# Side-chain swaps in a minibinder against the Rothia tail terminator

Target, the tail terminator from Rothia (possibly one domain of it): MTPQVGSGMLHAPDVFAALRKEVKSLWGSPVYVAEPPNPRPDGVFAVFTPSGGAEGSPAHGQRAFIADVWGSTAQDAYNAAEELRGALRSIVNQEVLVSVGKPVLVYGVDPVGGVVWMPDPDDKIPRFRMNFTVTYRNTWIDQL

Starting minibinder: PSKSPNGKPSEEEKKALNAILIILSNIVWALKELKMAGVYPEEMEKLMNEVHAAIEEVDRMLQ

Computed backbone of the complex, before any changes:
């Protein structure tokens, strides 16, 4: 697996890590990238996982990611997933910092499909899965 | 005023801390890929937990 894909100016994990931080502020429960810690926290938490997409140019991209939401009950997980969906959708025309001196303008985070029941088979903890795309522009590249 | 002597980060410090969060998140991703590939999976999971703890510490510094 190559650690650097595409232009090298902006990577999908960088955008998702920035979204993690912004969403944690808005949503209030723990948000992790890639995988939760072990042991997993009790209660509501989310994990963002890249799931594809392509950079259309050095300055623009659209990336797909998965957001999984766990909770103590199916109702808690579902309610939290709907709230997270709302928090992600509220990130519109928002500049985020993906590294020192590299701002990215997030045009939006759009749901793909719905909130899907997908319990964690290993621990049987209630979990819902959502799919999103994030559309962004790398504004500092535009000035080169 | 560019400085915050009592623990609140300046704007420049916030930018650096946010950059650290991005780096740590990339490390979590790399550790997950190694774990999925079967490369020392128990050790990669332990390291992942340590990196998550570091992320949480930086989150607190940014509050």
């Amino acid at each position: 697996m190559t650690p650097q894909v595409g232009s090298g100016m902006l990577h999908a994990p960088d955008v998702f890590a920035a979204l993690r931080k912004e969403v944690k502020s808005l949503w209030g429960s723990p948000v992790y990238v890639a995988e939760p810690p072990n042991p997993r926290p009790d209660g509501v938490f989310a994990v963002f996982t890249p799931s594809g997409g392509a950079e259309g140019s050095p300055a623009h991209g659209q990336r797909a990611f998965i957001a999984d939401v766990w909770g103590s009950t199916a109702q808690d997980a579902y309610n939290a997933a709907e709230e997270l969906r709302g928090a992600l959708r509220s990130i519109v025309n928002q500049e985020v910092l993906v590294s020192v001196g590299k701002p990215v303008l997030v045009y939006g985070v759009d749901p793909v499909g719905g909130v899907v029941w997908m319990p964690d088979p290993d621990d049987k903890i209630p979990r819902f899965r959502m799919n999103f795309t994030v559309t962004y522009r790398n504004t500092w590249i535009d000035q080169l | 005023p560019s400085k915050s002597p009592n623990g609140k980060p300046s704007e420049e410090e916030k930018k650096a801390l946010n950059a650290i969060l991005i780096i740590l998140s990339n490390i979590v991703w790399a550790l997950k890929e190694l774990k999925m590939a079967g490369v020392y999976p128990e050790e990669m999971e332990k390291l992942m937990n340590e990196v998550h703890a570091a992320i949480e510490e930086v989150d607190r510094m940014l509050q």

All structures and binding effects described here were predicted by computation rather than measured.

## K32→E

K32, in the binder's first helix, lay against target A34 and hydrogen-bonded to its backbone. With K32→E, predicted affinity decreased. The mutant could not be placed reliably, perhaps because glutamate cannot donate that bond and brings negative charge near target E35.

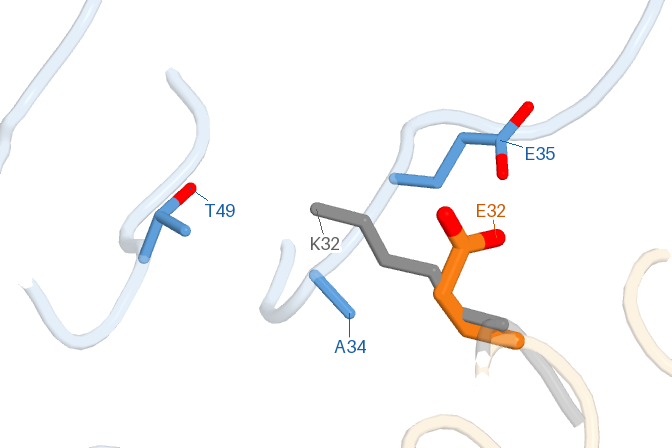
K32→E near target A34 and E35, with the old side chain gray, the new one orange and target residues blue. Throughout, dashed lines are the polar contacts of just the one model drawn; the discussion ignores those that don't recur across predictions.

## E33→K

The swap E33→K reversed the charge of a first-helix residue with no steady target contact. The calculation disfavored it and gave no dependable binding mode. The contacts did not explain why.

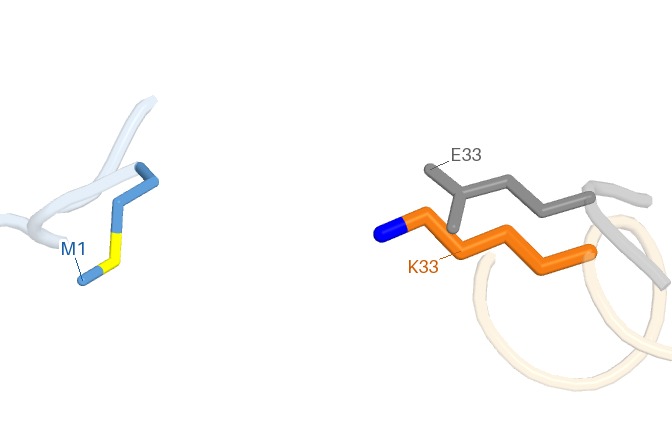
E33→K with target M1.

## H52→K

H52→K replaced a second-helix histidine that touched target Y32 and P37 and hydrogen-bonded to the backbone of target E35. The modelled interface deteriorated, and the mutant's position became uncertain. Flexible lysine probably could not reproduce the ring's combination of flat packing and a directed hydrogen bond.

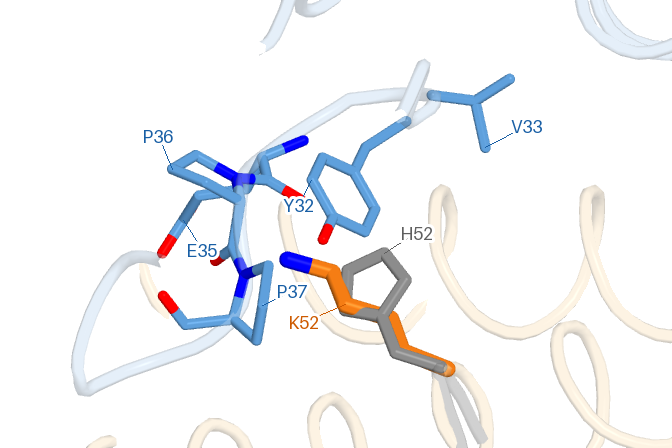
H52→K overlaid on the parent's pose, near target Y32, E35 and P37.

## D59→N

D59, late in the second helix, formed salt bridges with target R20 and K24. D59→N was predicted to impair binding and left the docking unresolved. Asparagine is nearly the same shape as aspartate, so the missing charge was the likely cause.

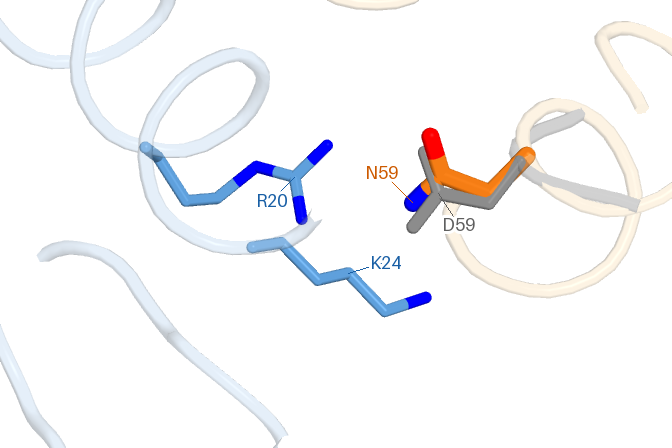
D59→N overlaid on the parent's pose, beside target R20 and K24.

## K32→F and V51→A

K32→F replaced the lysine bonded to the target's A34 backbone, while V51→A shortened a second-helix residue without steady target contact. Predicted affinity increased, and this mutant became the parent sequence. F32 rested against target A34 and E35, A51 made no steady contact, and binder E56 gained contact with target Y32. The ring's broad surface may have outweighed the lost hydrogen bond, but neither swap was tested alone.

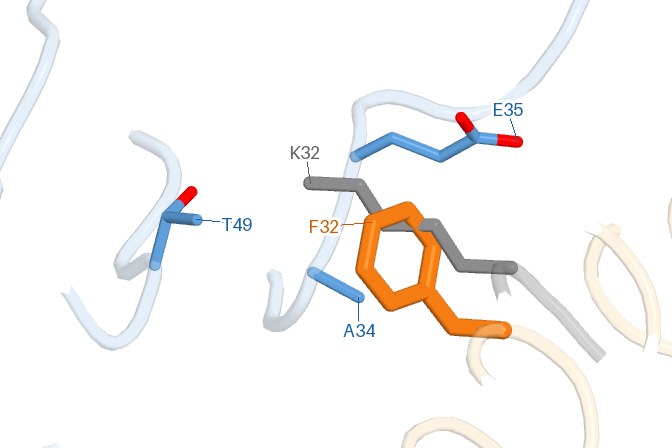
K32→F near target A34, E35 and T49.

## E56→I

In the parent sequence, second-helix E56 touched target Y32 and hydrogen-bonded to it. E56→I was strongly disfavored by the calculation. No reliable complex emerged, plausibly because isoleucine offers the tyrosine no hydrogen-bond partner.

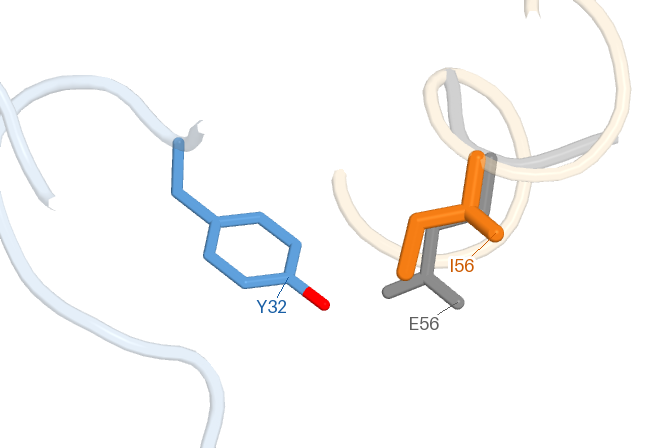
E56→I overlaid on the parent's pose, beside target Y32.

## N49→F

N49, in the second helix, met the target loop at P37 and N38 and hydrogen-bonded to the N38 backbone. After N49→F, the modelled interface deteriorated sharply. The mutant had no well-defined placement; phenylalanine cannot make that bond and may have crowded the loop.

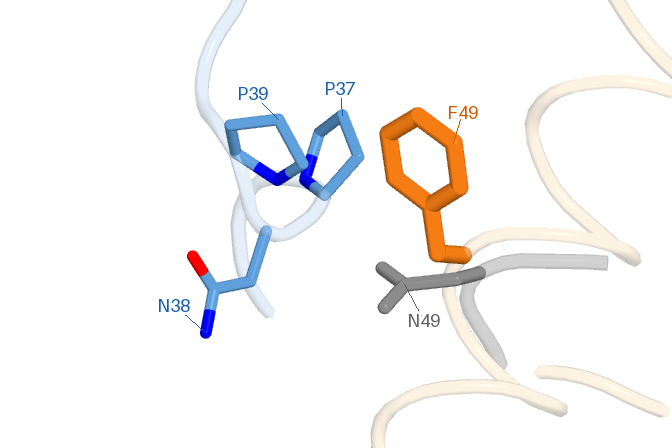
N49→F overlaid on the parent's pose, near target P37, N38 and P39.

## E56→M and D59→V

E56→M removed the hydrogen-bond partner of target Y32, and D59→V replaced the aspartate that now paired with target R20 and touched K24. The mutant was far inferior by the score and could not be docked with confidence. Two polar interactions had been given up for hydrophobic side chains, and either loss could have been responsible.

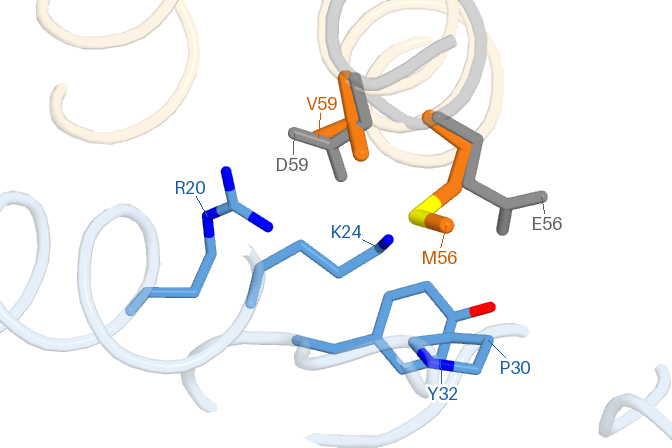
E56→M and D59→V overlaid on the parent's pose, near target R20, K24 and Y32.

## N26→D and N49→R

N26→D altered a first-helix residue hydrogen-bonded to target D14, and N49→R altered the one bonded to the target's N38 backbone. Predicted affinity decreased greatly, leaving no trustworthy arrangement of the chains. D26 may have repelled target D14, and arginine may have been too long for the loop, but the effects were not separated.

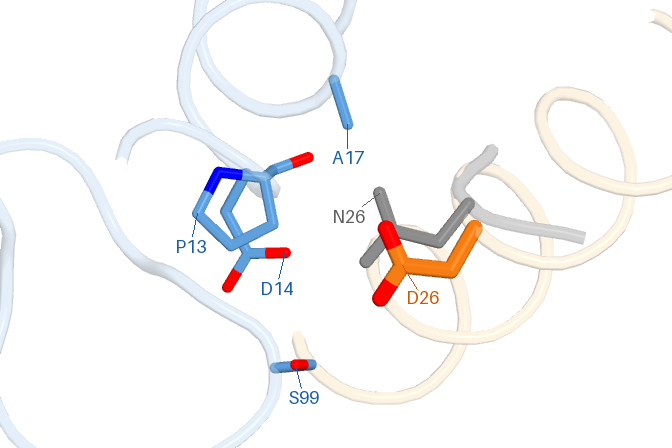
N26→D overlaid on the parent's pose, near target P13, D14 and A17.

## I55→E

Second-helix I55 only grazed target R20. The swap I55→E was predicted to impair binding. Although glutamate might in principle pair with arginine, no settled binding mode was found. Isoleucine may have supported packing between the binder's helices, which its slight target contact would not reveal.

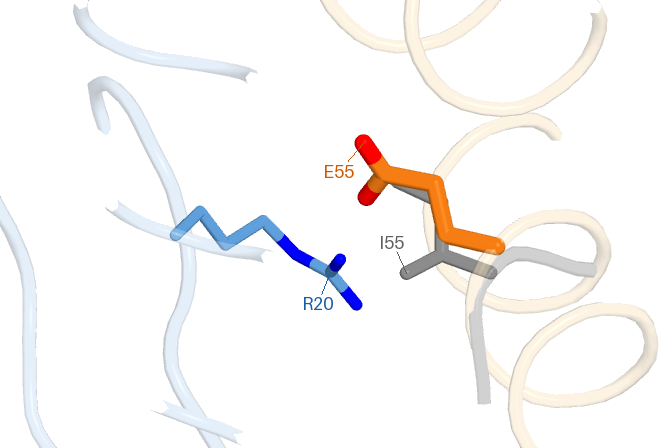
I55→E beside target R20.

## D59→A

D59→A cut back the side chain that formed a salt bridge with target R20 and lay against K24. The calculation strongly disfavored this mutant, and its orientation was uncertain. Together with the asparagine and valine mutants, this suggested that these basic target residues need an acidic partner.

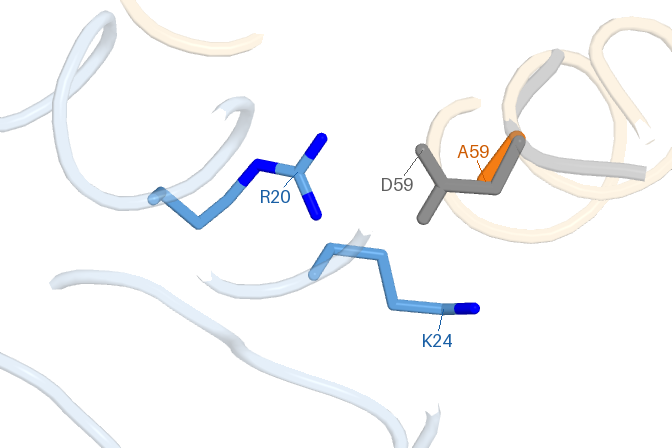
D59→A overlaid on the parent's pose, beside target R20 and K24.

## K35→R and H52→L

First-helix K35 formed a salt bridge with target E35, while H52 bonded to that residue's backbone and touched target Y32 and P37. With K35→R and H52→L, the modelled interface deteriorated severely and no credible complex remained. Arginine kept the charge whereas leucine lost both ring and hydrogen bond, making H52→L the likelier, though unproven, cause.

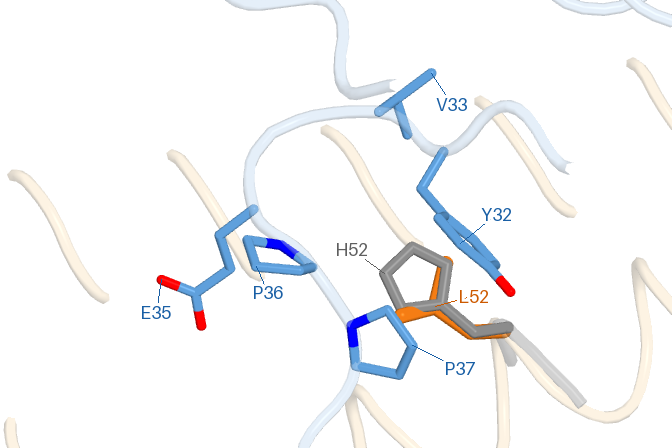
H52→L overlaid on the parent's pose, near target Y32, E35 and P37.

## W29→F

W29, in the first helix, lay against target V33, A34, T49 and P50. W29→F was superior by the score and was carried into the parent sequence. F29 kept the contacts with V33, A34 and P50, lost T49 and reached target M9 and F16. The smaller side chain probably fitted this hydrophobic patch more comfortably.

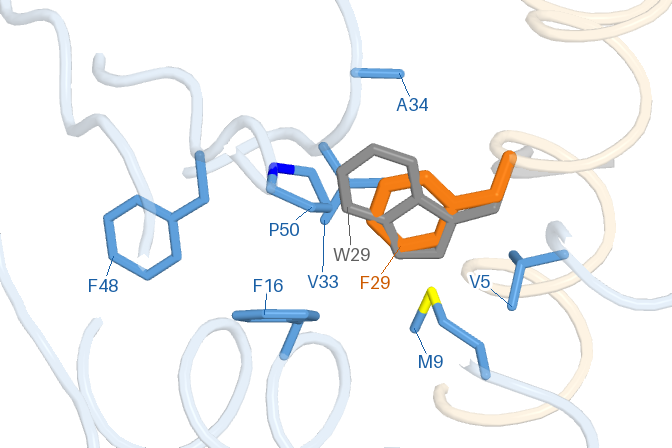
W29→F among target M9, F16, V33, A34 and P50.

## I22→M and Q63→Y

I22→M changed a first-helix residue touching target D14, A17, A18 and V98, and Q63→Y changed the binder's last residue, which brushed target K24. Predicted affinity decreased substantially. Yet M22 kept the same partners, Y63 lay against target K24 and S25, and binder F29 gained target P13. These contacts did not account for the decline, and neither swap could be singled out.

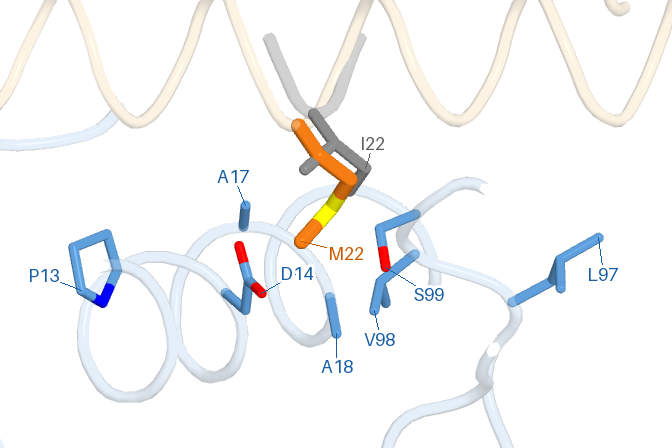
I22→M near target D14, A17, A18 and V98.

## F29→M

F29→M replaced the ring that sat among target M9, F16, V33, A34 and P50. Predicted affinity was essentially unchanged, and the parent sequence retained F29. Methionine still reached F16, V33 and P50, suggesting that moderate hydrophobic bulk mattered more here than aromaticity.

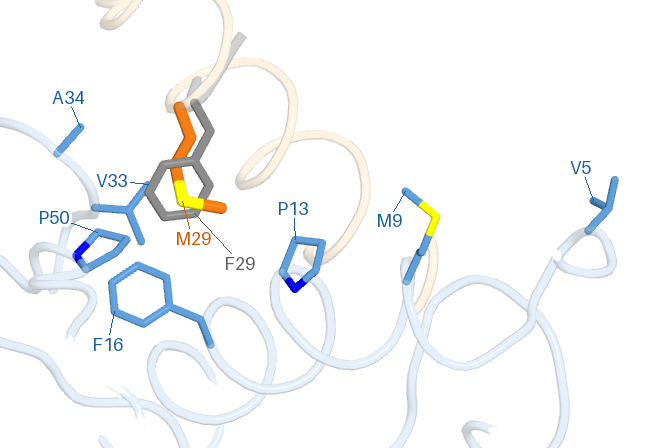
F29→M among target M9, F16, V33, A34 and P50.

## S25→T

First-helix S25 touched target A17, and S25→T added a methyl group to it. The modelled interface improved greatly, and the swap was kept. T25 contacted both A17 and target V33, so the methyl probably filled a small hydrophobic gap.

Neighboring contacts also shifted. Binder K15 gained target V98 and S99, and binder N18 hydrogen-bonded to the V98 backbone. Meanwhile, binder I22 lost target A17 and V98, and binder N26 lost its bond to target D14.

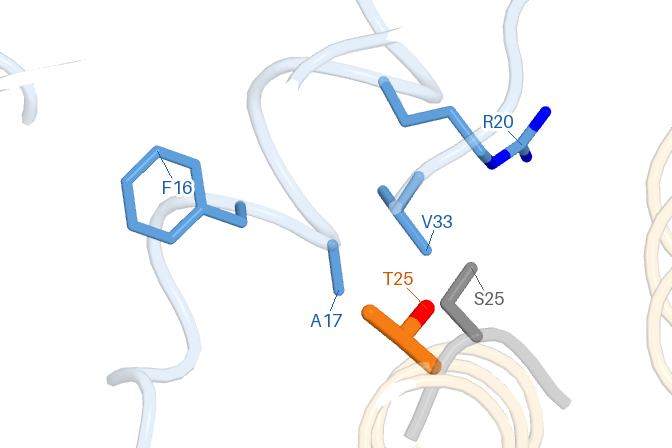
S25→T near target F16, A17, R20 and V33.

## The resulting design

The best design carried S25→T, W29→F, K32→F and V51→A. It was far superior to the starting minibinder by the score, and its interface was predicted with confidence.

Final sequence: PSKSPNGKPSEEEKKALNAILIILTNIVFALFELKMAGVYPEEMEKLMNEAHAAIEEVDRMLQ

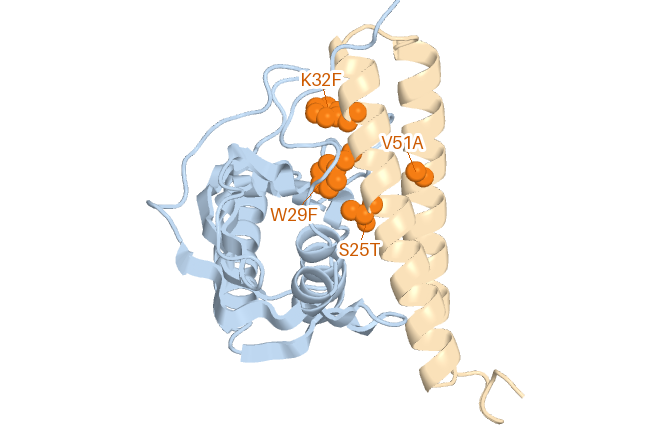
The final complex, with the target pale blue, the binder pale orange and side chains differing from the start as orange spheres.

## What the predictions favored against this target

On the binder's first helix, the predictions favored closely fitted nonpolar packing: threonine at 25 against target A17 and V33, and phenylalanine or methionine rather than tryptophan at 29 against target F16, V33 and P50. Phenylalanine at 32 covered target M9, A34 and E35, although it was tested only alongside V51→A. Binder K35 kept its salt bridge with target E35, and binder E33 ultimately contacted target V5 and G6.

On the second helix, they favored specific polar partners: asparagine at 49 for the target's N38 backbone, histidine at 52 for its Y32, P37 and E35 backbone, glutamate at 56 for Y32, and aspartate at 59 for R20.

The calculations argued against hydrophobic replacements at those polar positions, lysine at 52, loss of the charge at 59, charge reversal at 32 or 33, and glutamate at 55.